The nanobody covers a surface of a betaproteobacterial CheW-like domain-containing protein where leucine-rich helical segments meet loops bearing aspartates and tyrosines. Structures and binding effects here are computed predictions, not experimental observations.

Target: MTPRDSSIESMMGAIDAGAEQAQALLLEYRRGHHVALPPHTVQDHLALTGLLDAPDAPYYCVGNMVWQGETLPVWDLNALLRAYADVKAPAASHVLVIAYQAVPGASLQYHALCAPAELPDIMVSDDMQCALPADSDLWPLIAISCFSHEGRAVPVLDTARLCLLRDA

Starting nanobody: QVQLQESGGGLVQAGGSLRLSCAASGNTSSIDIMGWYRQAPGKEREFVAGIYGGGTYYADSVKGRFTISRDNAKNTVYLQMNSLKPEDTAVYYCAALKLRPLKRYWGQGTQVTVSS

In silico complex, binder last:
């Protein structure tokens, strides 16, 4: 079974499973721009209260944090998506801890993303489906689908595809 | 470590065609993705087209008019640009992306000017 067939497909896979709507959590990564996450991939949403230095980390990594005894990298998704800019990420007020599997059936691994204080949820249905935004070459690699919400495209992240970019 | 050299830009009338080329040199064995971005004066750089293994992806504004292709033997990507519009006027940048770890390389850009 591929990562697309895992818990993320369950949110969007309601298309074939008889459910016409699924819940999605909205992560604003840039003013007015959101991605969606299946709720079960979100493990925690915390105030950002201390970053550990992350030498040798890529430009989109703002540092490390300790979560439940584990050290997690913290990524700014806006910085990752705009990859051509030599721009330090702005300070985030919160972090979102997400789960992924490196391969189907593997144990859960965790990662952190810069996040705002608000993490609204919405119901998504098949008739909202739209094309991915055309502002990054990464969307086809890290998104499983996309829906329109309030006049903007909202990609649904594949947490495994996203988080595995960290491996050298 | 990776150098990218664009060519094929120029002045063309609306409705015309151009073919851009981007040759990659240096440590090219681990390039996963090649593609094109563009930047009009006073605007942010925007994605145009990319090629991933055998797959392609296009910005909505260029779908059906532009075609990206790759010659692996020459480490070269091409952007065939048909039915050009004044709105396509920009500096076009070649990009190469290594995924592990994620790193992008950019060319110096080539000017495309589409006149009415």
């Amino acid at each position: 079974m591929t990562p697309r067939d895992s818990s993320i497909e369950s949110m969007m896979g309601a298309i074939d499973a008889g459910a016409e709507q699924a819940q999605a959590l909205l992560l604003e990564y840039r003013r007015g721009h959101h991605v969606a996450l299946p709720p079960h991939t979100v493990q925690d949403h915390l105030a950002l209260t201390g970053l550990l230095d992350a030498p040798d980390a890529p430009y989109y990594c703002v540092g490390n944090m300790v979560w439940q005894g584990e050290t997690l990298p913290v990524w700014d998704l806006n910085a990752l998506l705009r990859a051509y800019a030599d721009v330090k990420a702005p300070a985030a007020s919160h972090v979102l801890v997400i789960a992924y599997q490196a391969v189907p059936g593997a144990s859960l691994q965790y990662h952190a993303l810069c996040a705002p204080a608000e993490l609204p949820d919405i119901m998504v249905s098949d008739d909202m489906q739209c094309a991915l935004p055309a502002d990054s070459d990464l969307w086809p690699l890290i998104a499983i689908s996309c829906f329109s919400h309030e006049g903007r495209a909202v990609p649904v992240l594949d947490t495994a595809r996203l988080c595995l970019l960290r491996d050298a | 470590q990776v150098q990218l050299q664009e060519s094929g830009g120029g002045l063309v009338q609306a409705g015309g065609s151009l073919r851009l080329s981007c040759a990659a040199s240096g440590n090219t064995s681990s390039i996963d993705i090649m593609g094109w971005y563009r930047q009009a004066p006073g605007k942010e750089r925007e994605f145009v087209a990319g090629i991933y293994g055998g797959g392609t992806y296009y910005a909505d504004s260029v779908k059906g008019r532009f075609t990206i292709s790759r010659d692996n033997a020459k480490n070269t990507v091409y952007l065939q640009m048909n039915s050009l519009k004044p709105e396509d006027t920009a500096v076009y940048y070649c990009a190469a992306l290594k995924l592990r770890p994620l790193k992008r390389y950019w060319g110096q850009g080539t000017q495309v000017t589409v006149s009415s």

Numbering is sequential along each chain, without an antibody scheme. All mutations are in the binder, and each step is compared with the working design, the best one so far.

## Step 1: I33->S

I33->S is predicted to be severely damaging. In CDR1, I33 rests against target L141, and with serine the complex cannot be modelled reliably. The starting design may depend on this hydrophobic contact.

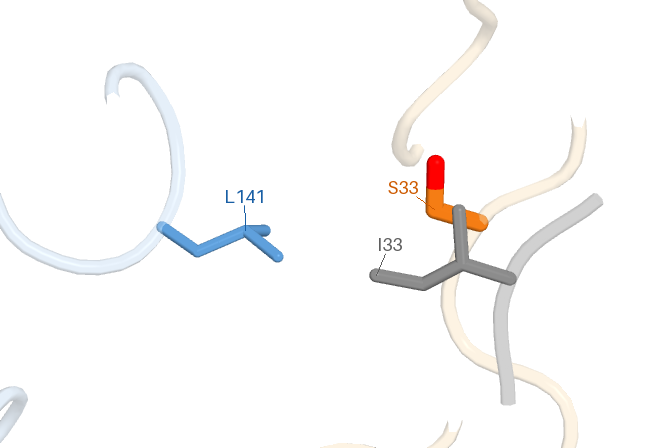
I33->S beside target L141, with the old side chain gray, the new one orange and target residues blue. Dashes in these pictures mark polar contacts in a single prediction; the text goes by what most predictions agree on, which may be fewer bonds.

## Step 2: P101->M/L102->V

P101->M/L102->V ranks far worse. In CDR3, P101 meets target A168, while L102 lies against target Y60, L80 and L138. The variant has no dependable binding mode. Lost proline rigidity or valine's shorter reach could be responsible.

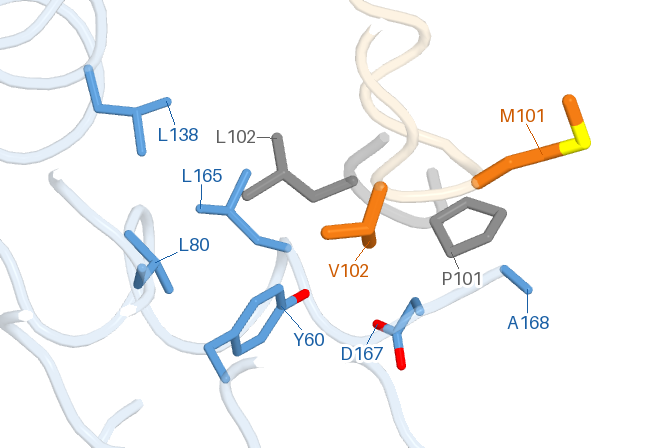
P101->M/L102->V overlaid on the earlier pose, with target Y60, L80, L138 and A168.

## Step 3: Y57->Q/L99->I

Y57->Q/L99->I is expected to enhance affinity and becomes the working design. In CDR2, Y57 touches target P140 and hydrogen-bonds to the P133 backbone. Flexible, polar glutamine keeps that bond and adds one to the target S136 backbone. In CDR3, I99 meets target L141 as leucine did, and binder L102 gains a backbone hydrogen bond with target L165. Neither mutation can be credited alone.

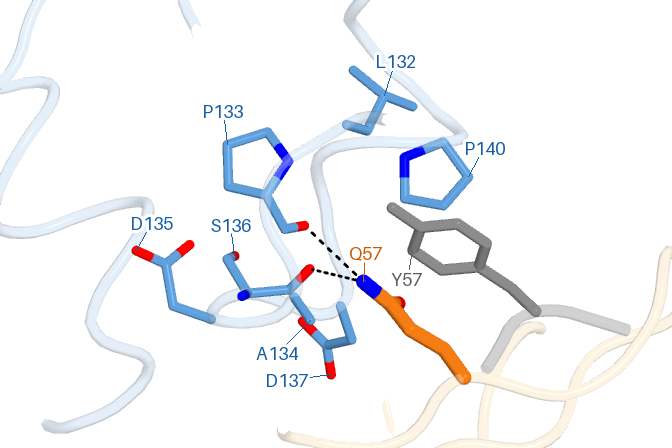
Y57->Q beside target P133, S136 and P140.

## Step 4: I99->S

I99->S ranks better and is carried forward. Isoleucine leans on target L141, whereas serine only grazes L141, L164 and L165. Binder P101 gains contact with target D167. A smaller side chain may let CDR3 settle more comfortably.

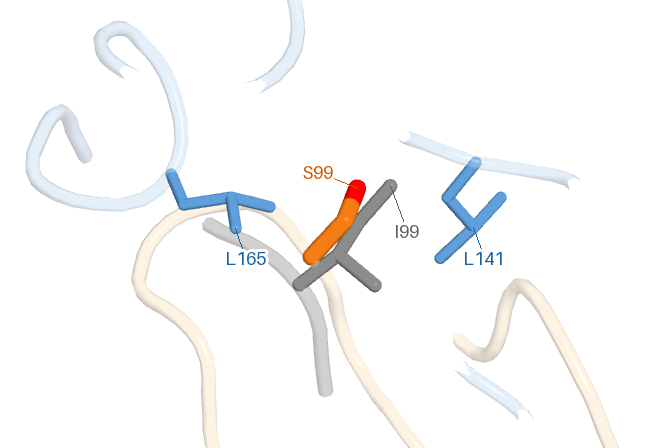
I99->S near target L141 and L165.

## Step 5: P101->N

P101->N is expected to reduce affinity sharply. Proline sits against target D167 and A168, but asparagine merely skims residues 165–168. Although binder E44 gains a salt bridge to target R30, the L102 backbone bond to target L165 disappears, as does Q57's contact with target P140. Proline probably holds CDR3 in shape.

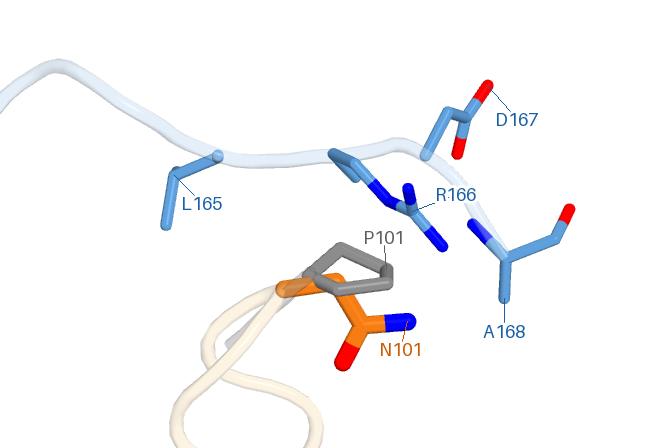
P101->N beside target residues L165 to A168.

## Step 6: L102->F

L102->F is predicted to be tolerated, with no clear gain, so leucine stays. Phenylalanine preserves the contacts with target Y60, L80 and L165, including the backbone bond, and also reaches L138. This hydrophobic patch appears to have room for a ring.

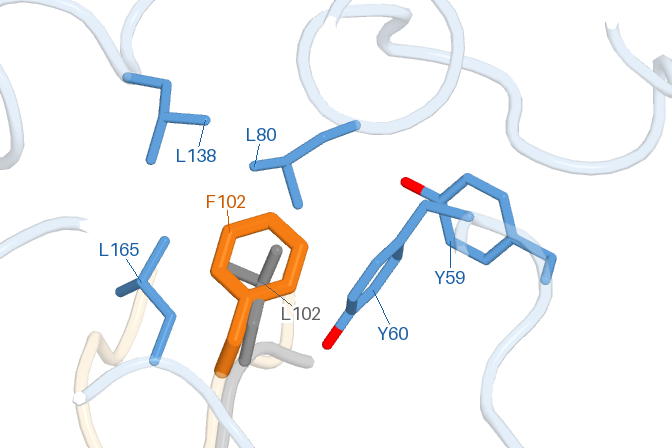
L102->F among target Y60, L80, L138 and L165.

## Step 7: R100->K/L102->P

R100->K/L102->P ranks much worse. Binder R100 lies along target L164 and L102 pairs with the target L165 backbone, but the variant's placement is uncertain. Proline lacks a backbone NH and could disrupt that pairing, though lysine may also contribute.

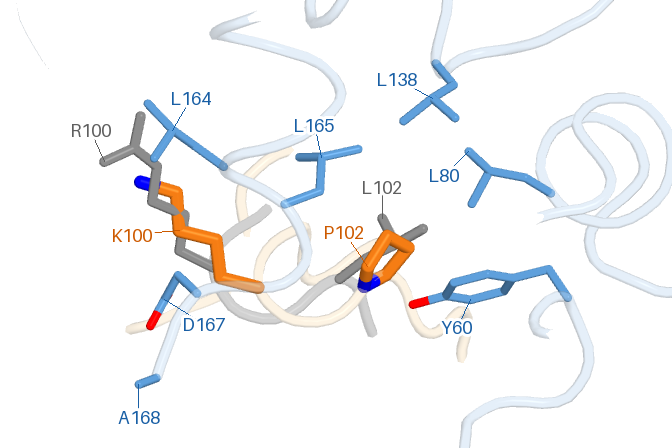
R100->K/L102->P with target Y60, L80, L164 and L165.

## Step 8: Y58->F

Y58->F ranks about the same and is not adopted. Either ring at this CDR2 position only brushes target A134, suggesting that the hydroxyl matters little.

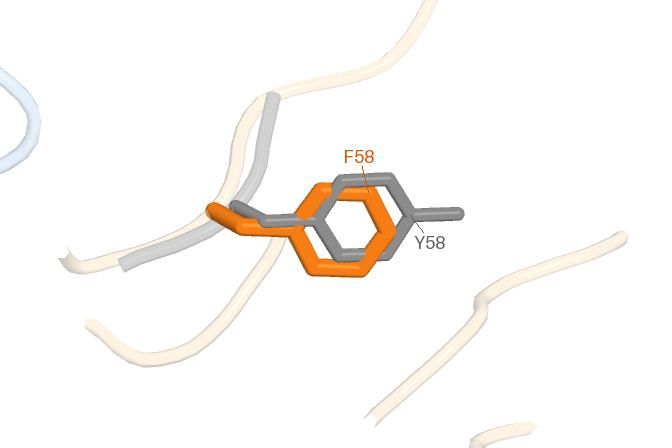
Y58->F, with no target residue near enough to be drawn.

## Step 9: L102->S

For L102->S, the predicted damage is severe. Leucine engages target Y60, L80 and L165, while serine leaves no convincing model of the complex. Since phenylalanine is accepted, the position probably needs hydrophobic bulk.

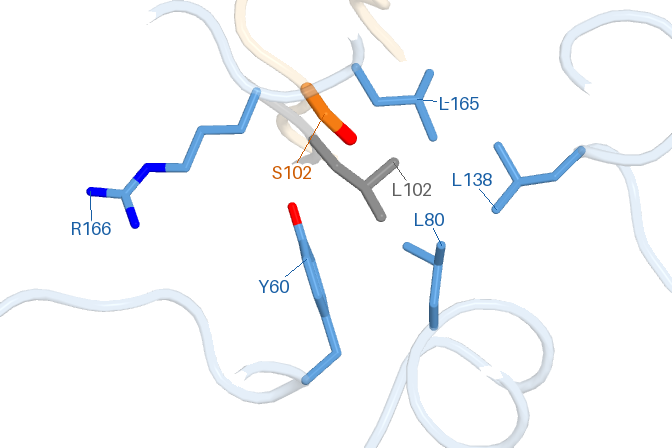
L102->S with target Y60, L80 and L165.

## Step 10: L97->V/S99->L

L97->V/S99->L is expected to reduce affinity. In CDR3, L97 lightly touches target D137, L138 and L141, and valine reaches only D137. L99 presses against target L141 and L165, yet binder Y37, F47 and P101 lose close contact with target D137, A134 and D167, respectively. Bulk at 99 may displace the binder, but shortening residue 97 could also matter.

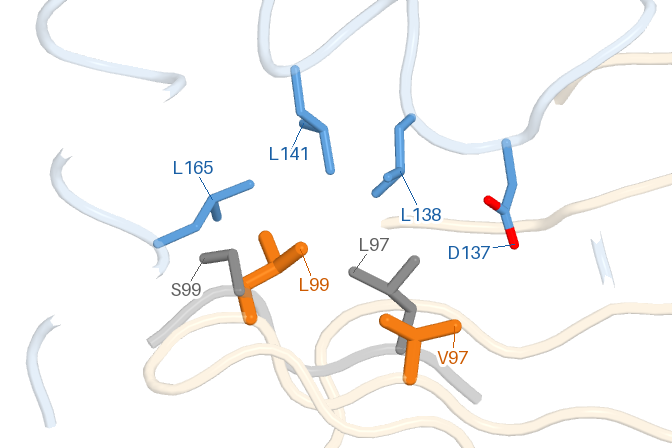
L97->V/S99->L beside target D137, L138, L141 and L165.

## Step 11: S99->L/R100->E

S99->L/R100->E is predicted to be highly damaging and yields no trustworthy pose. The mutations replace a small residue near target L141 with a bulky one, and the arginine against target L164 with an acid. Crowding and repulsion from target D167 are both plausible.

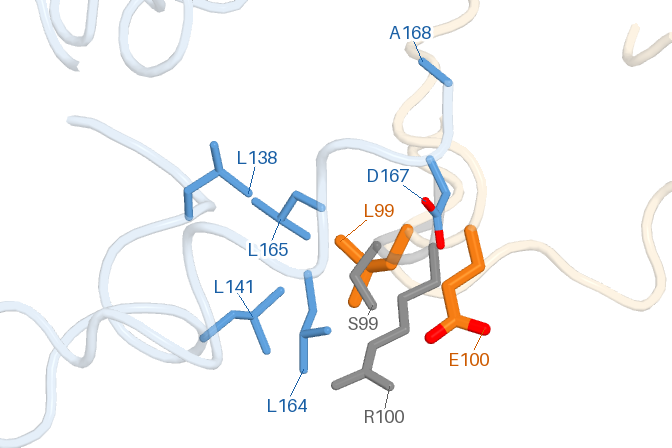
S99->L/R100->E with target L141, L164 and D167.

## Step 12: R100->D

R100->D ranks worse. Arginine's long side chain reaches target L164, whereas aspartate makes no lasting contact. Binder L102 shifts its backbone bond from target L165 to R166, and Q57 loses its bond to target S136. New contacts from binder Y37 and L97 to target D137 do not compensate. Reach, charge or both may matter.

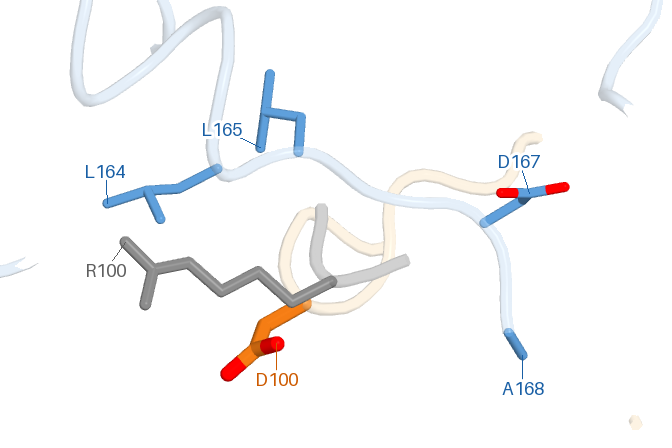
R100->D near target L164, L165 and D167.

## Step 13: R104->Q

A large loss of affinity is expected from R104->Q. This CDR3 arginine rests on target A83 and forms a salt bridge with target D137. Neutral glutamine cannot supply that charge pairing, which may be why the complex no longer models confidently.

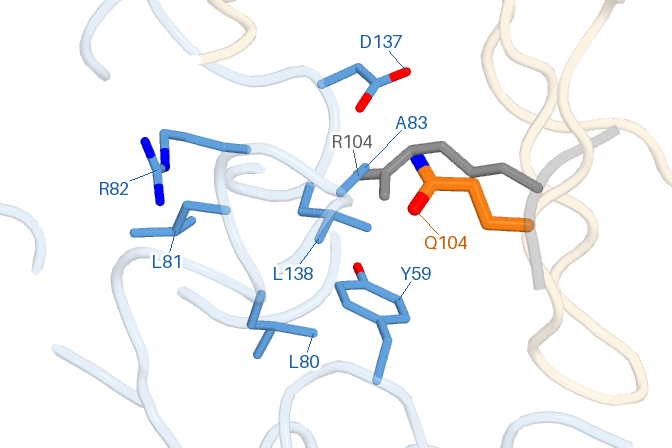
R104->Q with target R82, A83 and D137.

## Step 14: I33->S

On the present working design, I33->S is predicted to be advantageous and is kept. Isoleucine contacts target D137 and L141, while serine only brushes D137. Binder L97 now settles against both, although Q57 loses its bond to target P133. The same mutation ranked far worse in step 1, before Q57 and S99 were present. Those changes may allow L97 to take over from isoleucine.

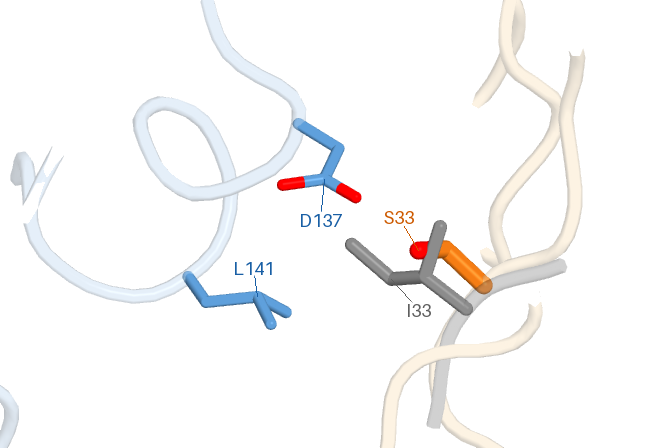
I33->S beside target D137 and L141.

## Step 15: S33->G/R100->K

S33->G/R100->K ranks far worse. Glycine gives up serine's faint contact with target D137, and lysine meets target A168 instead of L164. Binder R104 also loses a hydrogen bond to the target R82 backbone. Lysine preserves the charge, so arginine's shape or a loosened CDR1 may account for the result.

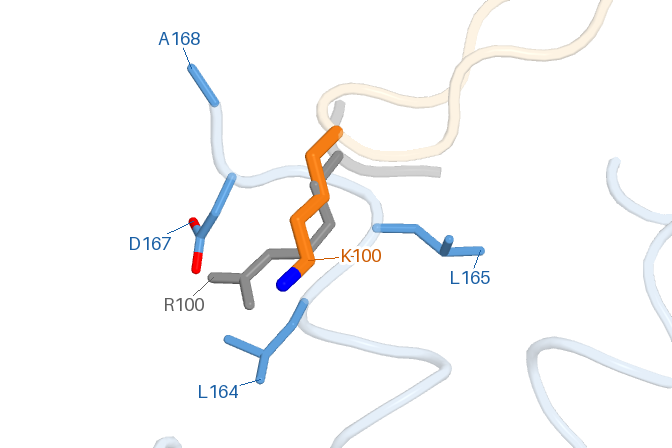
R100->K near target L164, D167 and A168.

## Step 16: D32->M

D32->M is expected to reduce affinity substantially. Both side chains at this CDR1 position touch target L141, so the local contact does not explain the outcome. Binder Q57 regains its bond to target P133, but R100 leaves target L164 and L102 loses its backbone bond to target L165, suggesting a shift in CDR3.

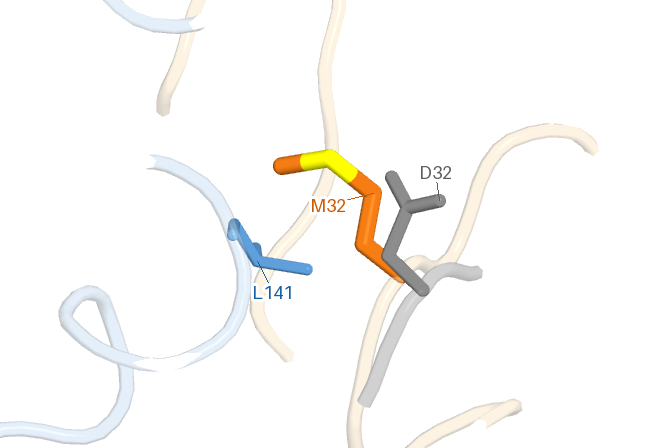
D32->M beside target L141.

## What the predictions favor

The best design is that of step 14, carrying I33->S/Y57->Q/L99->S. It ranks far better than the start, and its interface is predicted with confidence.

Final nanobody: QVQLQESGGGLVQAGGSLRLSCAASGNTSSIDSMGWYRQAPGKEREFVAGIYGGGTQYADSVKGRFTISRDNAKNTVYLQMNSLKPEDTAVYYCAALKSRPLKRYWGQGTQVTVSS

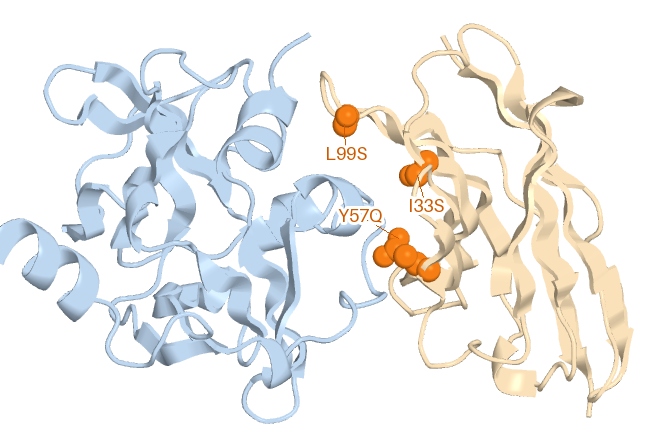
The final complex, with the target pale blue, the binder pale orange and side chains differing from the start as orange spheres.

The predictions favor a large hydrophobic residue at binder 102, leucine or phenylalanine, against target Y60, L80, L138 and L165, with a backbone bond to L165. They also favor proline at 101 beside target D167 and A168, arginine at 100 along target L164, and arginine at 104 paired with target D137.

Around target L141, more bulk is not necessarily better. The preferred arrangement keeps binder D32 and L97 in contact and uses serine at 99 and 33, the latter favorable only after the changes at 57 and 99.

In CDR2, Q57 bonds to the target S136 backbone and, with Y52, covers target P140. Framework residues complete the interface, though none was varied: Y37 and F47 meet target D137, E44 pairs with target R82, and R45 and W106 rest on target Y84 and A83, respectively.

The models argue against a small polar residue at binder 102, asparagine at 101, an acid at 100, loss of charge at 104 and methionine at 32.